Client: The target is the LpdD-like chaperone-like domain-containing protein from Saccharibacillus.

Target sequence: MARTYTYHSDAAQKEIVVERRDVGRDTLLIVTGGAAHIGAVSTAYMERGEVRVQTCVVPGHREQVLSEPAARRAARLLRRTVTVAMGIHYDGLTRAQIDEISAVVQRKIGERLEEPKN

Starting nanobody, numbered sequentially along the chain: QVQLVESGGGLVQAGGSLRLSCAVSGRTFSDYDVGWFRQAPGKEREFVATIDVKYGITLYADSVKGRFTISRDTAKNMVFLQMNSLKIEDTALYYCAVAQSYIGIRLYDPNAYDYWGQGTQVTVSS

Folding the sequences together gives this model.
């Protein structure tokens, strides 16, 4: 049953949520907004001194546009395995609103990566 | 800048097949989706199918599942829509479209797409 999830710039500051959970020495980031779900999952890890990323995309979704670079960035900063699970959906988005959502997501992920404790 | 050219439309009798092509130019073959939409006279534009070019992940509208197949040729920067078992209600102007930047909106929604072709007509006769 579908609810309408209308985007509002003030709401993005409160409704886009980045949760950080430690999994032993590794990290899970859960990123949601609007109608929360999972549209893509990206896992980045260290291999032979380089970061590698693997992604699973749910059909009809494009969260990997942000989850892949976020996972890569987080693994570089933390020097550990990081999974980013991302699901963001709002109804009736314009191009400008989509750009704004992307910027908020990137900023909030950065903020969670810089926090000393979850 | 991305440019899209559809081809392969035409007149076909019910039960027949057509293959549409979408030539994508003006960019390297990378992480984007190509979708097909259609619009019959007096109706709203309708999602048909989409393919994630990097991963090959597909989604189909229920009305075309099992009859239509979307595929890609990465070497030629082309996406195809194979349409089998065509029905009169498949008659429409068919558009291809590219999504590369958008999140937060589903690929069955036309607003997810950055660039659109001009369309190719498919007419199915009895």

Consultant: All structures and binding changes here come from a computational model assessing predicted interfaces, with nothing measured.

Client: What does D33Y do in the binder's CDR1?

Consultant: Asp33 lies against target Arg62 and forms a salt bridge with it. Tyrosine is predicted to impair binding, so the starting design stays. The variant cannot be placed reliably, but losing the charge pair is a likely cause.

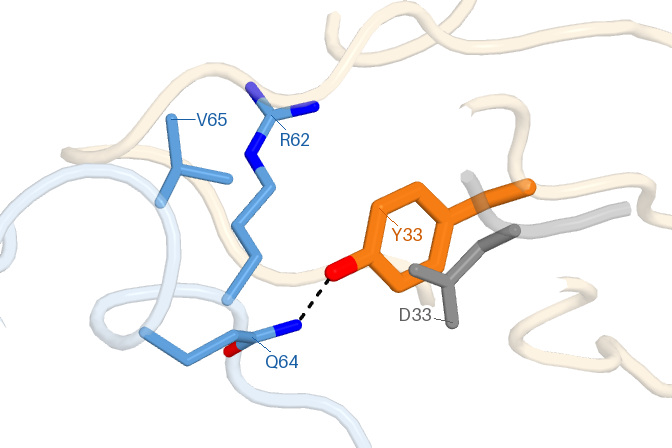
D33Y near target Arg62, Gln64 and Val65, with the old side chain gray, the new one orange and target residues blue. In every panel, a dashed line is a polar contact in that particular model; the text goes by what most predictions agree on, which may be fewer bonds.

Client: And I57V, in CDR2?

Consultant: Binder Ile57 touches the target's Val57 and Pro59. This change is predicted to improve binding, and the variant becomes the current lead. Valine keeps only the Pro59 contact. Elsewhere, binder Gly104 gains a backbone hydrogen bond to target His89, while binder Ile103 leaves target Val65. The smaller side chain may let CDR3 settle differently.

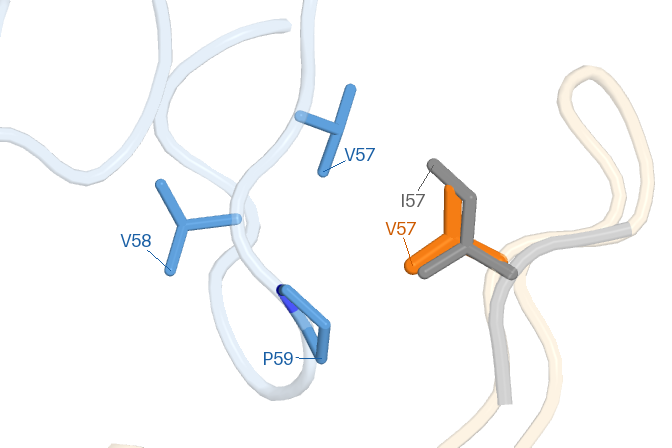
I57V beside target Val57, Val58 and Pro59.

Client: What about I103D, in CDR3?

Consultant: Ile103 rests against Glu63 and Leu66 on a target helix. By the model, the variant is far less likely to bind. No dependable structure emerges, though placing a charge beside leucine is probably costly.

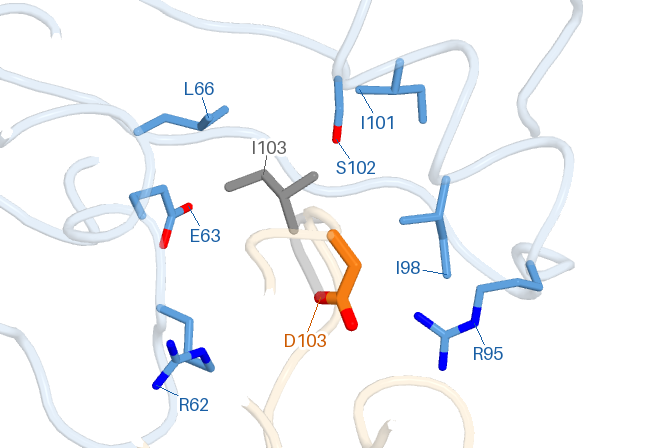
I103D among target Glu63, Leu66 and Ile98.

Client: How does the opposite charge, I103K, fare?

Consultant: It replaces the same isoleucine against target Glu63 and Leu66, and is predicted to impair binding severely. Its placement is uncertain too. Since both charges do badly, the site seems to need nonpolar packing.

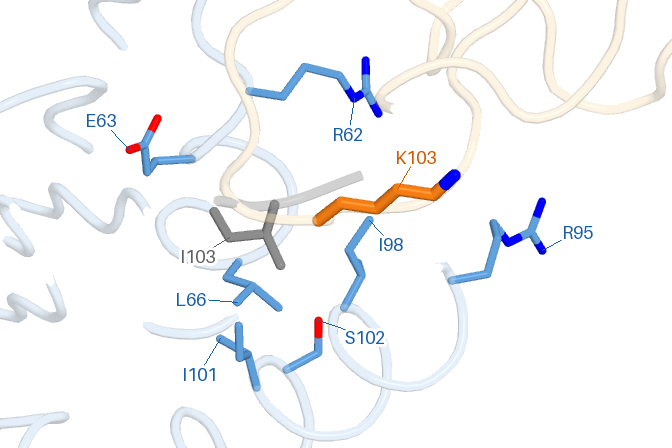
I103K laid onto the earlier design's pose, near target Glu63, Leu66 and Ile98.

Client: What happens with D114Y?

Consultant: Asp114, in CDR3, forms a salt bridge with target Arg95. Predicted binding is impaired. Tyrosine finds no lasting partner and, amid other rearrangements, binder Gly104 loses its backbone hydrogen bond with target Tyr90. Those lost polar links may explain the setback.

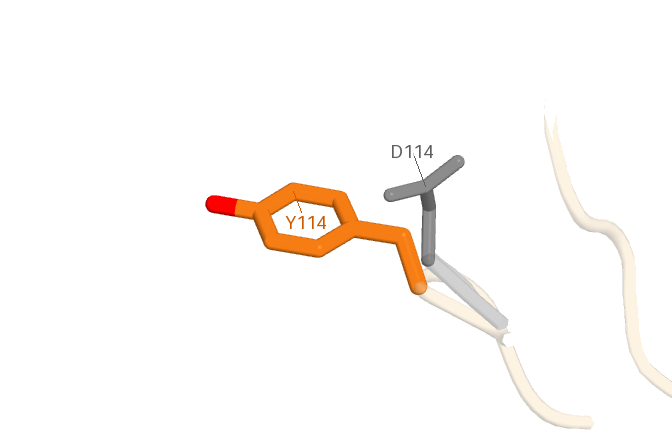
D114Y with the old binder laid onto the new pose and no target residue close enough to draw.

Client: And G104E?

Consultant: Gly104, in CDR3, hydrogen-bonds through its backbone to target His89 and Tyr90. Glutamate makes the nanobody far less likely to bind in the model, which cannot position it with confidence. A carboxylate may be hard to bury near target Ile88 and the acidic Glu63.

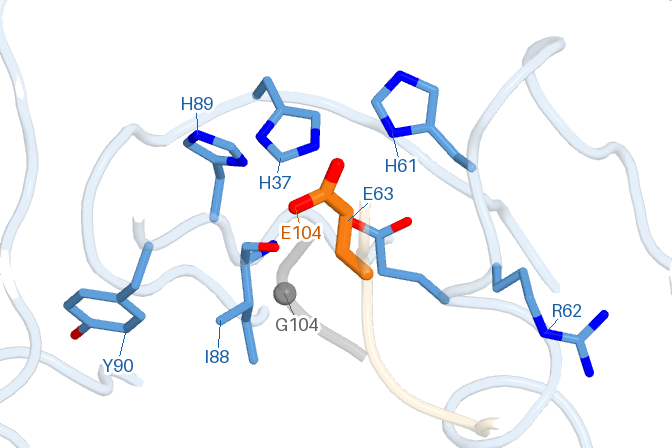
G104E near target Glu63, Ile88, His89 and Tyr90.

Client: Back in CDR1, what does Y32D do?

Consultant: Tyr32 only grazes target Arg62. The change is predicted to impair binding. Aspartate grazes the same residue, so the contacts do not explain the result.

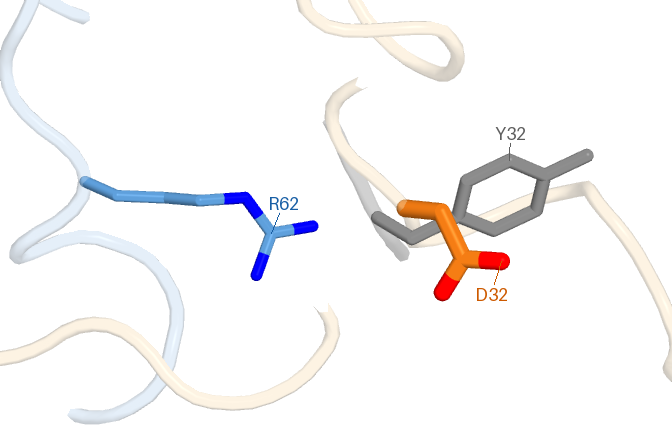
Y32D beside target Arg62.

Client: Suppose one step combines Y32W, Y102Q, I105V and L107W.

Consultant: Tyr32 skims target Arg62, while in CDR3, Tyr102 meets target Ile98 and Ile105 meets target Leu93. Binder Leu107 lies against target Gly60 and Arg62, sharing a backbone hydrogen bond with the glycine. Together the changes are predicted to impair binding greatly. There is no trustworthy arrangement to inspect. Disrupted CDR3 packing is plausible, but no single change can be blamed.

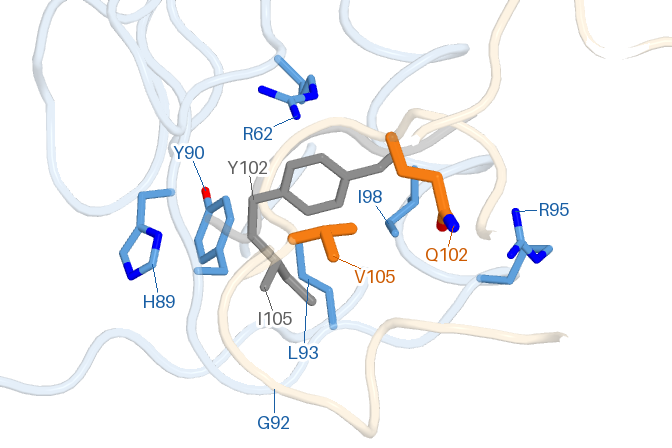
Y102Q and I105V near target Leu93, Arg95 and Ile98.

Client: What about Y32T, Y102V, I105V and N111T?

Consultant: The first three positions face target Arg62, Ile98 and Leu93 as before, and Asn111 in CDR3 has no consistent partner. Predicted binding is essentially unchanged, so the current lead still carries only I57V.

Binder Val102 keeps target Ile98 and adds a backbone hydrogen bond to target Arg62, while Val105 touches target Leu93 and Ile98. Both threonines make only glancing contact, and binder Gly104 loses its bond to target His89. The valines seem to preserve enough nonpolar packing.

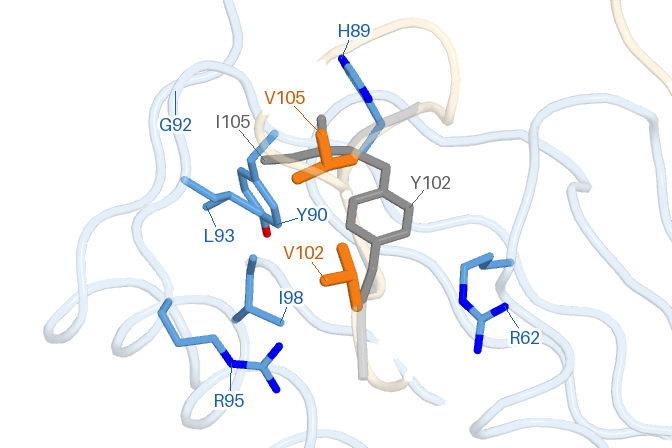
Y102V and I105V near target Arg62, Leu93 and Ile98.

Client: How does L59E turn out?

Consultant: Binder Leu59, in CDR2, sits against target Pro59. The model finds the variant about as likely to bind, and it is not kept. Glutamate hydrogen-bonds to the backbone of target Gly60, and the binder shifts, trading several contacts. Gains and losses may cancel.

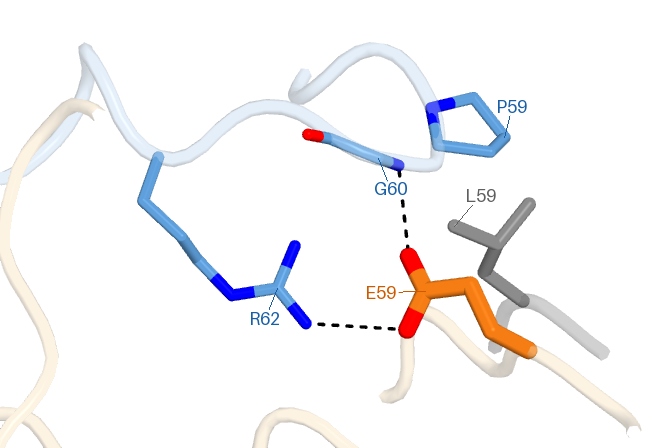
L59E beside target Pro59, Gly60 and Arg62.

Client: And L107W by itself?

Consultant: Leu107 has that backbone bond to target Gly60 and nestles against Gly60 and Arg62. Tryptophan is predicted to impair binding. It merely brushes Gly60, the backbone bond disappears and the binder moves, suggesting that the ring is too bulky here.

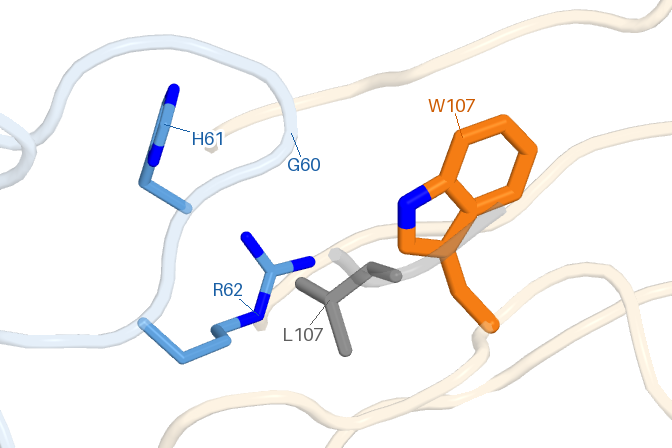
L107W beside target Gly60, His61 and Arg62.

Client: What does G104Y do?

Consultant: Gly104 offers only its backbone bonds to target His89 and Tyr90. With tyrosine the nanobody is more likely to bind, by the model, and G104Y joins I57V in the current lead.

The ring contacts target Leu66, Ile88, Leu93, Ile98 and Ile101. Tyrosine also hydrogen-bonds to target Ser102 and keeps the His89 bond, although the Tyr90 bond goes. It apparently fills a hydrophobic pocket that glycine leaves empty, which suggests that glutamate's problem is charge rather than size.

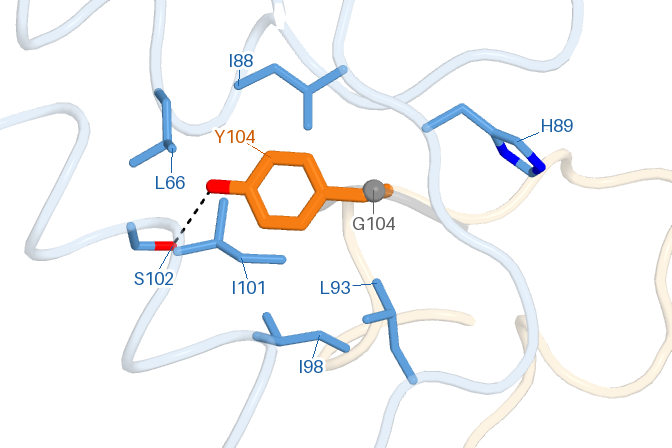
G104Y among target Leu66, Ile88, Leu93, Ile98, Ile101 and Ser102.

Client: Next door, what about I105G?

Consultant: Ile105 leans on target Leu93. Glycine is predicted to impair binding sharply, and the bound arrangement becomes uncertain. It removes a nonpolar contact that valine can still supply, and may also loosen the loop.

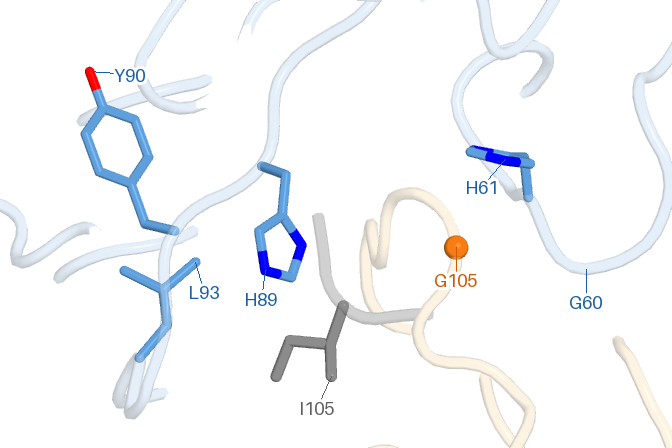
I105G laid onto the earlier design's pose, near target His89, Tyr90 and Leu93.

Client: And D31E?

Consultant: Asp31, in CDR1, makes a backbone hydrogen bond to target Arg62 and sits near the like charge of target Glu68. Modelled binding stays level, so aspartate remains. Glutamate has just a faint contact with Arg62, but binder Ala99 now rests on that arginine, perhaps compensating.

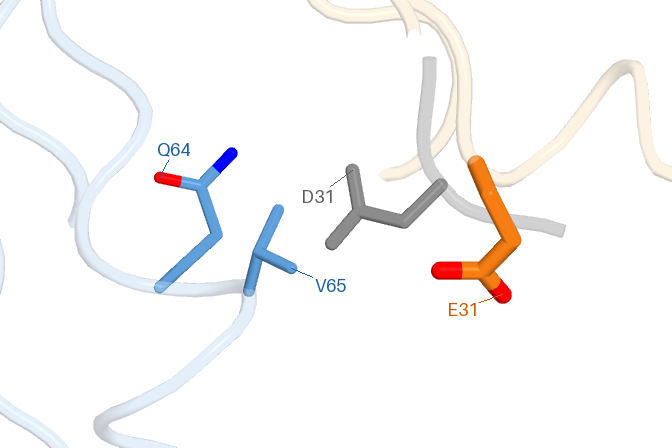
D31E near target Gln64 and Val65.

Client: How about a step with D52S, S101Q, I103Y and R106L?

Consultant: Asp52, in CDR2, hydrogen-bonds to target Gln64, and Ser101, in CDR3, to target Arg95. Binder Ile103 now touches target Arg62, Val65 and Ile98. Binder Arg106 lies against target His37, His61 and His89, hydrogen-bonding to the last. This variant is far less likely to bind, according to the model.

Both Ser52 and Gln101 lose those hydrogen bonds. Tyr103 retains only target Ile98, and Leu106 gives up target His37 and the His89 bond. Binder Asp114 regains its salt bridge, but the accumulated losses probably outweigh it. Their individual shares cannot be separated.

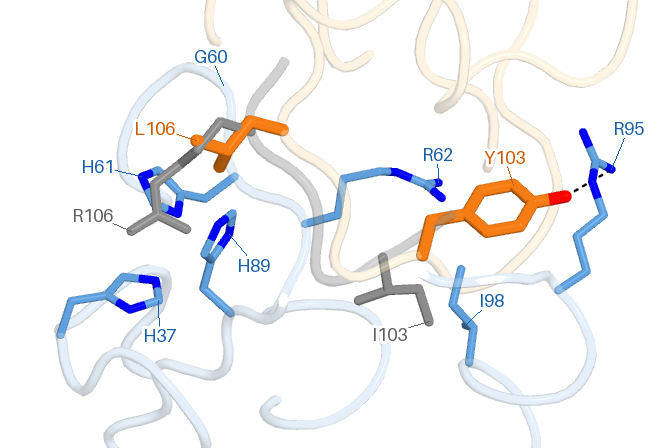
I103Y and R106L near target His37, His61, His89 and Ile98.

Client: And a step with D52N, Y55R, Q100I and S101F?

Consultant: Asp52 and Ser101 bond to target Gln64 and Arg95, respectively. Tyr55, in CDR2, touches target Thr55, Val57 and Gln64 and hydrogen-bonds to Glu68. The backbone of Gln100, in CDR3, bonds to target Arg62. The combination is predicted to improve binding greatly and becomes the current lead.

Arg55 forms a salt bridge with target Glu68 while still touching Thr55 and Gln64, and Phe101 lies against target Arg95. Ile100 keeps the backbone bond, binder Ala99 adds another to target Arg62, and Asn52 only skims target Gln64. A more positive CDR2 near Glu68 and an aromatic face against Arg95 could both help, but no change is isolated.

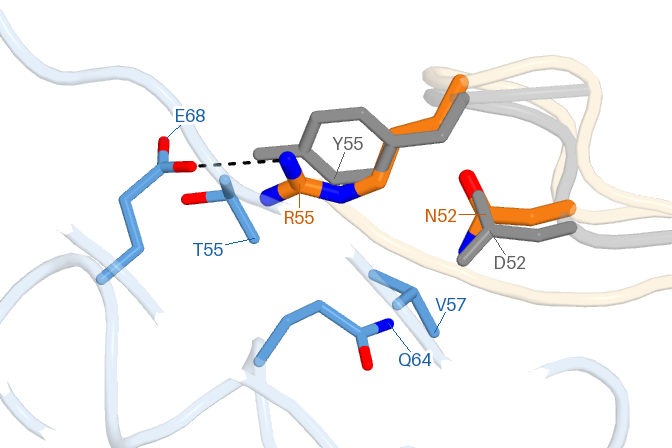
Y55R and D52N near target Thr55, Val57, Gln64 and Glu68.

Client: Which design is best overall?

Consultant: The one carrying D52N, Y55R, I57V, Q100I, S101F and G104Y. By the model it is far more likely to bind than the starting nanobody, and its interface is confidently predicted.

Its sequence: QVQLVESGGGLVQAGGSLRLSCAVSGRTFSDYDVGWFRQAPGKEREFVATINVKRGVTLYADSVKGRFTISRDTAKNMVFLQMNSLKIEDTALYYCAVAIFYIYIRLYDPNAYDYWGQGTQVTVSS

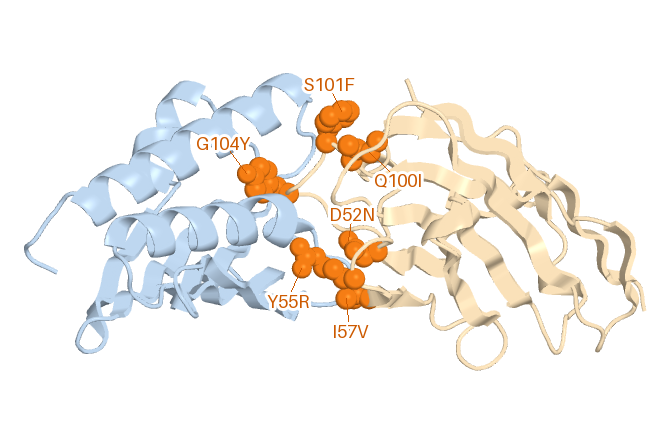
The whole final complex, with the target pale blue, the binder pale orange and side chains that differ from the start as orange spheres.

Client: So what does this target want from a binder?

Consultant: The predictions favor a hydrophobic center in CDR3. That means isoleucine at binder position 103, a branched nonpolar residue at 105 against target Leu93, and tyrosine at 104, reaching among target Ile88, Leu93, Ile98 and Ile101 to bond with Ser102. Alongside, they favor leucine at 107 against target Gly60. Keeping binder Arg106 against the target's histidines also looks prudent, though it changes only within a group.

Around that center, they favor complementary charges: binder Asp33 for target Arg62, and binder Lys54 and Arg55 for target Glu68. A compact valine at 57 suits target Pro59. Binder Arg55 and Phe101 are supported only as part of a combination.

They argue against charge at binder position 103, glutamate at 104, glycine at 105, tryptophan at 107, aspartate at 32, and tyrosine in place of Asp33 or Asp114. Added bulk appears to pay where the target has room and matching chemistry to receive it.